Client: How does a binder grip a helical surface crowded with aspartate and glutamate, with only a few nonpolar side chains and glycines between them?

Consultant: It has to pay for stripping water from those carboxylates, through salt bridges, hydrogen bonds or nonpolar burial nearby. What I say about binding comes from a model that predicts structures, and neither the structures nor the outcomes are laboratory measurements.

Client: The target is DNA polymerase III subunit beta from Porphyromonas macacae, possibly just one domain: MNNVLKITKVNPSKELIGKLEALLANMQIFYTNLRALHWHIEGKQFFELHKQYENLYDEMAEQIDEVAERLLQLGAKPENKFSEYLKISSIKEIGKISDAKEGIAIVEEGYGVLISLEREIIDAAEPVKDEVTTDLMVGFLGGQEKLIWMLNAYKG

The starting binder is a nanobody, numbered sequentially along its chain: QVQLVETGGGLVQTGGSLRLSCKASGRTSGIINMGWFRQAPGKERDFVAKIYSYVPKTTYADSVKGRFTISRDNASNMVYLLMNNLKPEDTAVYYCAANVTVRRRGRRRERVVYWGQGTQVTVSS

This is the structural model for those sequences.
Amino acid sequence: MNNVLKITKVNPSKELIGKLEALLANMQIFYTNLRALHWHIEGKQFFELHKQYENLYDEMAEQIDEVAERLLQLGAKPENKFSEYLKISSIKEIGKISDAKEGIAIVEEGYGVLISLEREIIDAAEPVKDEVTTDLMVGFLGGQEKLIWMLNAYKG
Amino acid sequence: QVQLVETGGGLVQTGGSLRLSCKASGRTSGIINMGWFRQAPGKERDFVAKIYSYVPKTTYADSVKGRFTISRDNASNMVYLLMNNLKPEDTAVYYCAANVTVRRRGRRRERVVYWGQGTQVTVSS
């Protein structure tokens, strides 16, 4: 028995672990896509989006670490191979996107996938009474849903 | 920084009802959940109920299930605790609490709990 699980008295389900692993994989691919958007953005919205994409991948890097560490706390070993992330993730790699409208759509779609998974994780955490994971996911939802609202306002 | 102000406490007879209110102000966008704890004299602060932001999820202590209802008005940043069928063992100071995600300069996100000053609920026999 994992010593951390013995002390914390958490007994996670295979469903909870699997969904956290899916979230980790999707976040890793999305993180890389956000960096590509940051590099390749061109046009009238360059200064705004160049900075905004950077803010987003910096935040994503922090969230990735939190998910990976939660998996460790639950007695799992987070995946670290990008080849495995590509197999697991529903978010796909992107090309070299310079268009602002296309980039914003990619960001919205990516966060849509993450938000859906985070809500599924909350549902999976309830039967095993994993309130720590629930609190973490609700924290992500708050920032991500606010961002979606702001992006819709930005498009006008 | 989140500030919490409770109202609605008082004296009520066994079987009666009270409704507690908590207004959140300040930087409320980071609130993960809000709820109520209570502390009887000489005892530790006990969980009563909480309601999550962004998801339709509530949690109750076993001792209050079916008698207490927590609800939220997002427009006013108000959280309510409707307490029905009150018993003498419900006598306590009731505290509003907010579990908040915060980021301080140059640091990772933290989870911080903010507390109100409390409101007295007394249930007489």

Consultant: Substitutions are always in the binder, and the contacts I list for them are target residues. Binder positions 32 and 33 lie in CDR1, 50 to 59 in CDR2, and 99 to 113 in CDR3. Each round is compared with the parent, the best design so far.

Client: What happens with Y52→W, T59→I, R108→K and R111→S?

Consultant: Y52 lies against T134 and V138 and hydrogen-bonds to D135. T59 grazes E131, R108 pairs with D65 and E69, and R111 brushes D135 and L136. The set is predicted to be beneficial and becomes the parent. W52 keeps the tyrosine's contacts and reaches E131, as does I59. K108 loses the salt bridges and S111 lets go. Broader coverage around E131 may outweigh those losses, though no substitution is isolated.

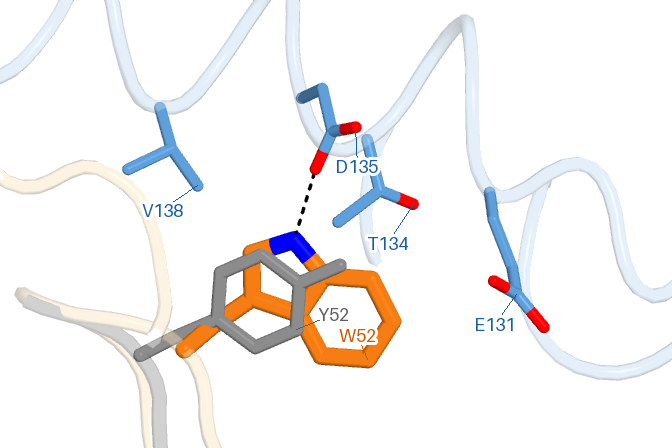
Y52→W beside target E131, T134, D135 and V138, with the old side chain gray, the new one orange and target residues blue. Dashes in these pictures mark polar contacts in a single prediction; the text follows the consensus of the predictions, so the two can differ.

Client: And N99→L, T101→K, R109→F and V113→E?

Consultant: N99 only skims D135, R109 forms salt bridges with E59 and E66, and T101 and V113 have no lasting contact. This variant is superior by the score, so all four carry forward. L99 rests on D135, and K101 lies over G139, hydrogen-bonding to its backbone. F109 just grazes E59 and E62, while E113 stays clear. A glycine leaves the helix backbone accessible, which plausibly suits a long lysine.

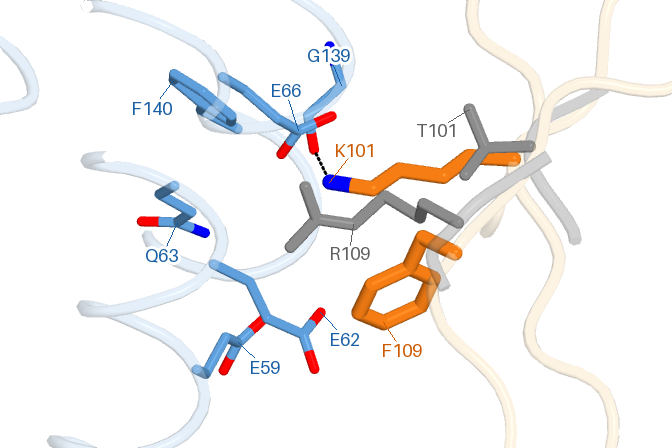
R109→F and T101→K near target E59, E62, E66 and G139.

Client: What about N33→R, S53→W, Y54→S and K101→P?

Consultant: N33 hydrogen-bonds to D135, and S53 skims V138. Y54 covers G142 and bonds through its backbone to R119, while K101 holds G139. The combination is predicted to be severely damaging. R33 gains a salt bridge with D135 and W53 still only skims V138, but S54 leaves G142 and P101 loses G139. The new charge pair apparently cannot make up for uncovering that stretch of helix.

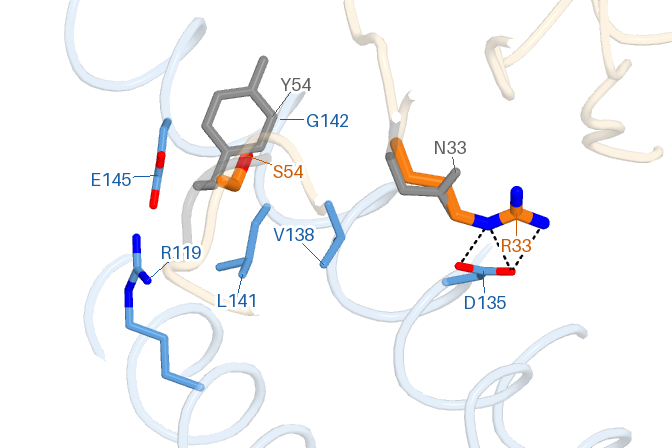
Y54→S and N33→R near target R119, D135, V138 and G142.

Client: How do N33→S, W52→Y, P56→D and K101→T fare?

Consultant: N33 and W52 both bond to D135, with W52 also spanning E131, T134 and V138. P56 is free and K101 sits on G139. The result is far inferior by the score. The binder repositions, S33, D56 and T101 make no stable contact, and Y52 misses E131. The shorter side chains probably give up too many anchors together.

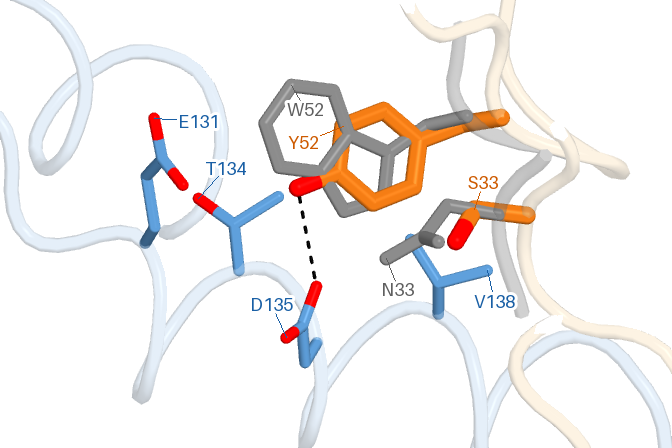
W52→Y and N33→S beside target E131, T134, D135 and V138.

Client: Suppose we take S53→D, Y54→L, K57→S and L99→I.

Consultant: S53 is near V138, Y54 meets R119 and G142, and L99 rests on D135. K57 lies along I122 and pairs with D123 and E126. The changes are predicted to be strongly deleterious, and the model finds no reliable placement for the binder. Removing a cation and adding an anion beside an acidic surface is a possible cause.

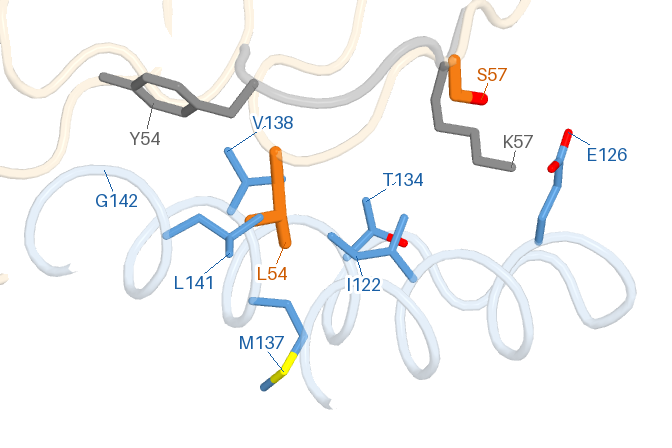
Y54→L and K57→S laid onto the parent's pose, near target I122, E126, V138 and G142.

Client: What of W52→Y, R104→P, F109→R and S111→K?

Consultant: W52 covers the patch from E131 to V138, F109 brushes E59 and E62, and R104 and S111 are unengaged. This set is predicted to be highly damaging. The binder moves, Y52 lacks the E131 contact, and binder K57 loses I122 and D123. P104 touches nothing, and R109 and K111 make only glancing contacts. Positive charge seems to offer little unless it finds a partner.

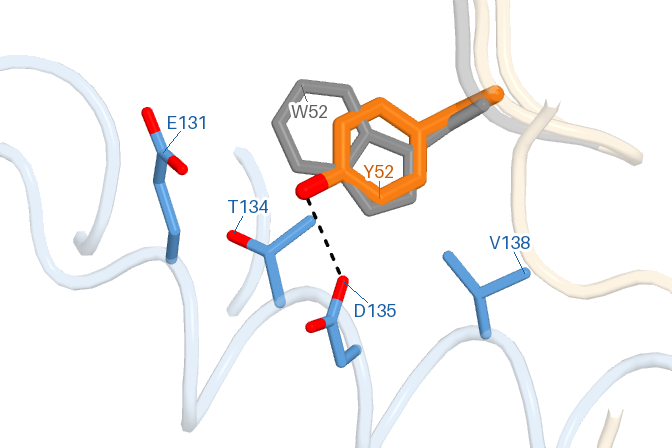
W52→Y against target E131, T134, D135 and V138.

Client: And S53→E, Y54→M, L99→G and R103→K?

Consultant: S53 skims V138, Y54 meets R119 and G142, L99 leans on D135, and R103 pairs with E62. By the score, the variant is much inferior. M54 actually spreads across V138, L141, G142 and E145, but G99 and K103 lose their partners, and E53 adds negative charge without gaining contact. Those costs may mask any benefit from methionine.

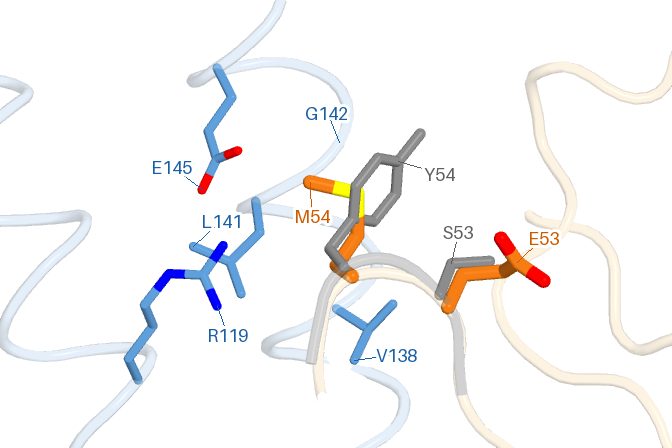
Y54→M and S53→E near target R119, V138, L141, G142 and E145.

Client: Where do S53→N, Y54→T, V55→F and K101→A lead?

Consultant: In the parent, these residues lie by V138, G142, I122 and G139, respectively. The round is predicted to be sharply deleterious, with no dependable complex to inspect. Shortening 54 and 101 could uncover the glycines, and phenylalanine might crowd I122, but both are guesses.

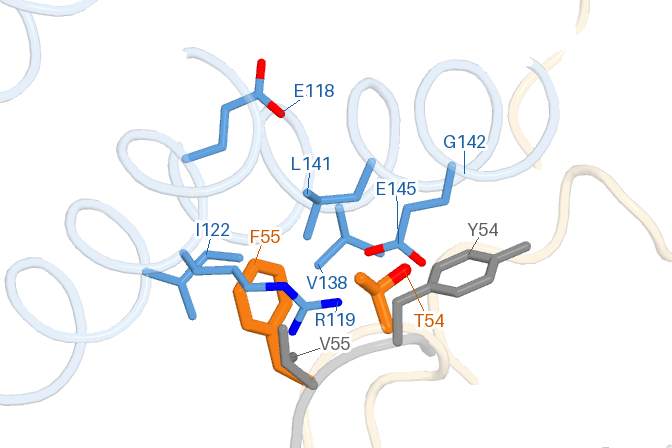
Y54→T and V55→F overlaid on the parent's pose, near target R119, I122, V138 and G142.

Client: What about the pair I59→T and K101→Q?

Consultant: I59 now only brushes E131, while K101 bonds to the G139 backbone. The pair is predicted to be very damaging, and the binder's placement becomes uncertain. Glutamine keeps much of lysine's length without its charge, so I suspect charge matters at 101, though I59→T may share the blame.

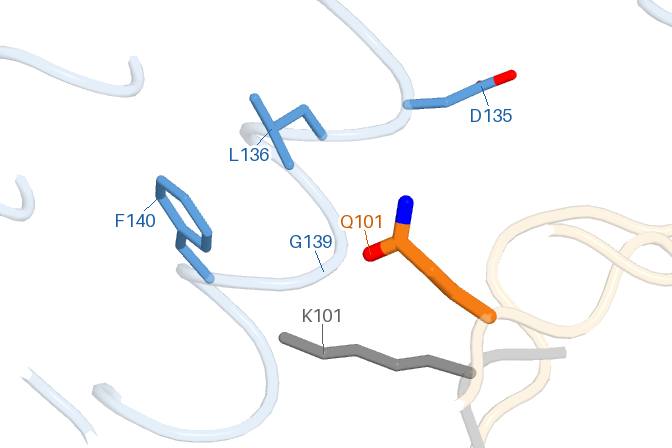
K101→Q near target D135, L136, G139 and F140.

Client: And W52→F with K57→R?

Consultant: W52 bonds to D135 and covers E131, T134 and V138. K57 contacts I122, D123 and E126. Conservative as they look, the substitutions are far inferior by the score. F52 keeps T134 and V138 but loses E131 and has no donor for D135. R57 retains the salt bridges but leaves I122. The site seems to reward side chains that combine polar and nonpolar contact.

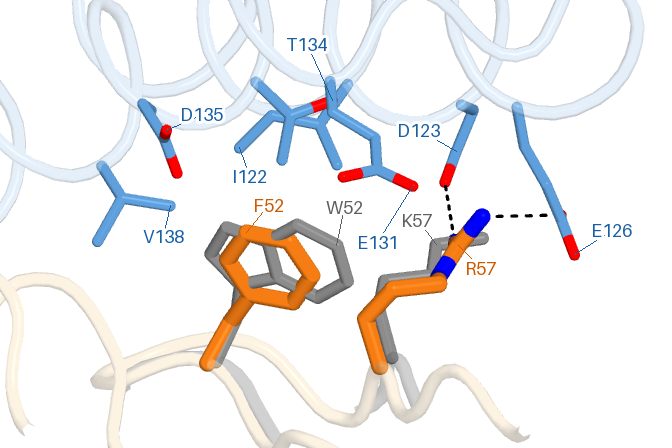
W52→F and K57→R among target I122, D123, E126, E131, D135 and V138.

Client: How about I32→K, W52→I, V55→D and K101→N?

Consultant: I32 and W52 both sit against V138 and engage D135, V55 meets I122, and K101 covers G139. The outcome is predicted to be heavily deleterious, and no trustworthy arrangement emerges. Putting charges against nonpolar V138 and I122 while removing the indole would plausibly undo the centre of the interface.

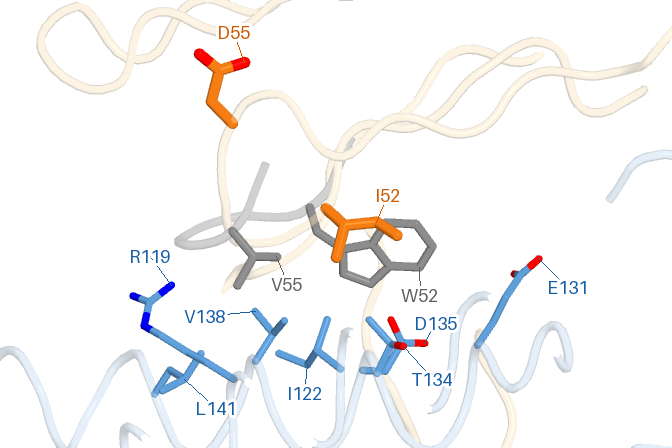
W52→I and V55→D superimposed on the parent's pose, near target I122, T134, D135 and V138.

Client: What follows from I32→L, L99→R, K101→N and R103→H?

Consultant: I32 touches D135 and V138, L99 rests on D135, K101 holds G139, and R103 pairs with E62. This variant is inferior by the score, though not drastically. The binder settles differently, with L32 keeping only V138, and R99 and N101 just grazing D135 and G139. H103 hydrogen-bonds to E62, and binder K108 picks up E69, which may cushion the loss.

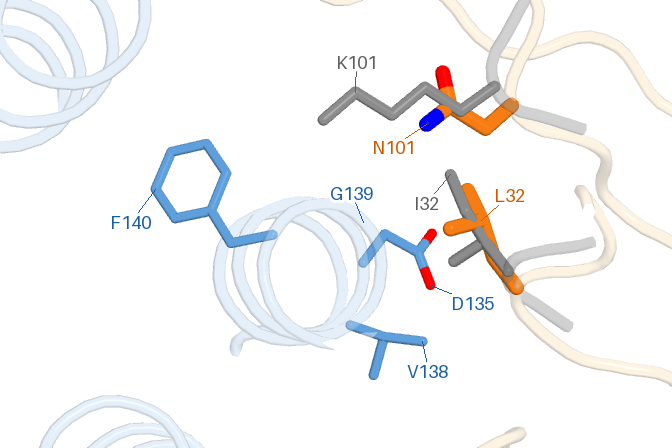
I32→L and K101→N near target D135, V138, G139 and F140.

Client: And N33→S, W52→Y, I59→T and L99→D?

Consultant: N33, W52 and L99 converge on D135, and I59 brushes E131. The set is predicted to be deeply damaging, leaving the binding mode unresolved. An aspartate at 99 would probably repel D135 just as its other partners are altered.

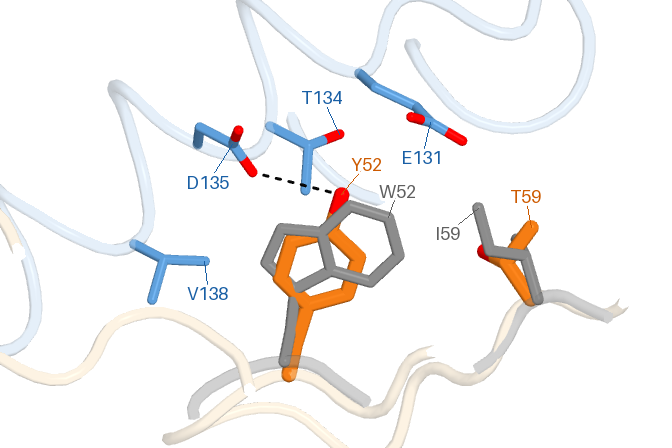
W52→Y and I59→T beside target E131, T134, D135 and V138.

Client: What do K50→I, W52→R, K57→N and K108→V do?

Consultant: K50 pairs with E131, and K57 with D123 and E126. W52 covers T134 and V138, while K108 skims E62 and D65. Together they are predicted to be strongly deleterious, and the model cannot place the binder convincingly. Losing CDR2's salt bridges along with its tryptophan is a likely explanation.

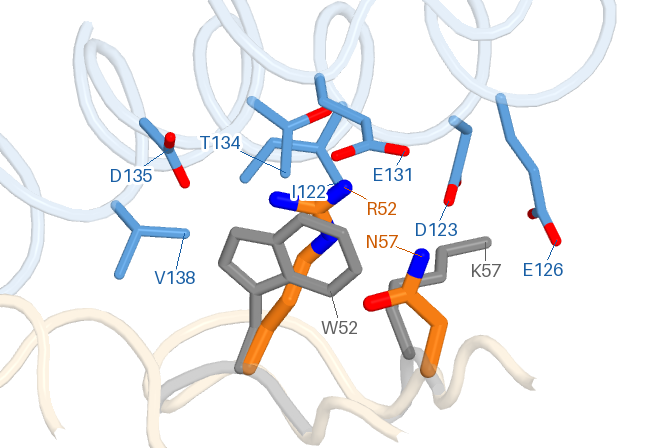
W52→R and K57→N set onto the parent's pose, near target D123, E126, E131, D135 and V138.

Client: What about Y54→K and K101→R?

Consultant: Y54 covers G142 and bonds through its backbone to R119, and K101 holds G139. The pair is predicted to be advantageous and becomes the parent. The binder shifts, and K54 keeps the R119 bond, runs along V138 and L141, and pairs with E145. R101 lies over G139 and F140 and forms a salt bridge with E66. Binder F109 now settles against E59 and E62. Each new residue seems to use its stem for packing and its tip for charge pairing, though their shares cannot be separated.

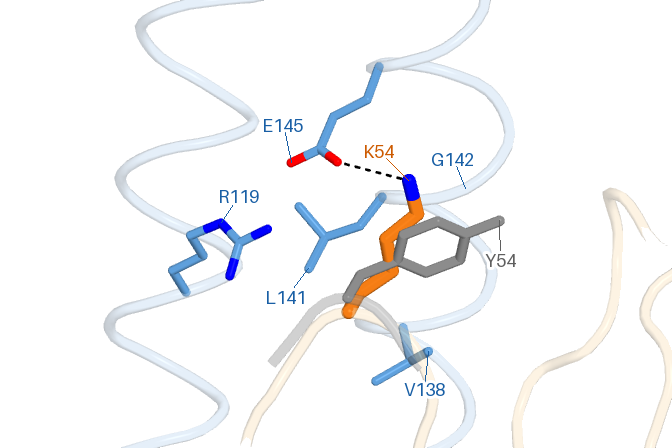
Y54→K near target R119, V138, L141, G142 and E145.

Client: And W52→Y, K54→Y, R101→N and F109→R?

Consultant: W52 spans E131 to V138, K54 pairs with E145, R101 links E66 with G139 and F140, and F109 lies on E59 and E62. The variant is greatly inferior by the score. Y52 loses E131, Y54 loses E145 and L141, and N101 merely brushes G139. R109 forms salt bridges with E59, E62 and E66, but these apparently do not offset the weakened centre.

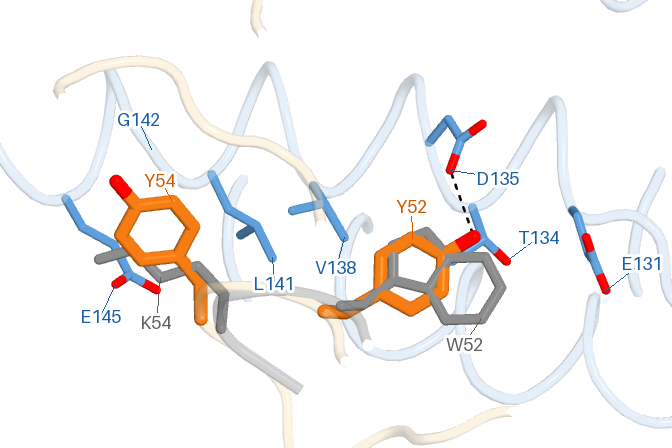
W52→Y and K54→Y near target E131, D135, V138, L141, G142 and E145.

Client: Which design comes out best overall?

Consultant: The one from round 15, which also carries the substitutions kept from rounds 1 and 2. It is far superior to the start by the score, with a confidently predicted interface: QVQLVETGGGLVQTGGSLRLSCKASGRTSGIINMGWFRQAPGKERDFVAKIWSKVPKTIYADSVKGRFTISRDNASNMVYLLMNNLKPEDTAVYYCAALVRVRRRGRKFESVEYWGQGTQVTVSS

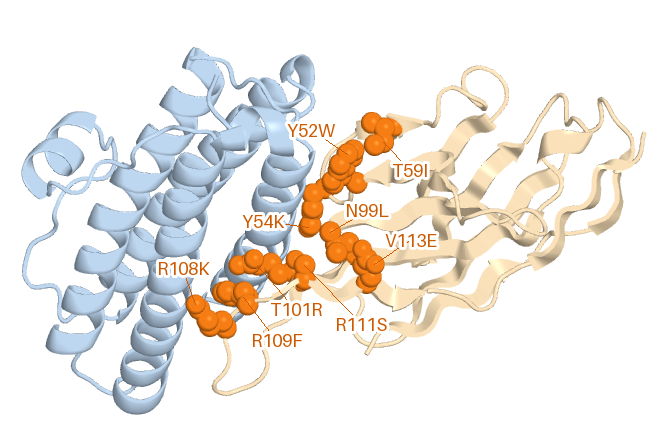
The whole final complex, with the target pale blue, the binder pale orange and side chains that differ from the start as orange spheres.

Client: So what does this target want from a binder?

Consultant: The predictions favor a snug centre around target D135 and V138, made from binder I32, N33, W52 and L99, with V55 against target I122. Tryptophan at 52 offers both breadth and a hydrogen-bond donor. Around that centre they favor long cations with definite partners: binder K50 with E131, K54 with E145, K57 with E126, R101 with E66 and R103 with E62. Phenylalanine serves at 109, even against glutamates.

They argue against replacing W52, putting short or neutral residues at 101, adding acids at 53, 55 or 99, and trading central packing for outlying salt bridges. Since substitutions always come in groups here, each preference is an inference.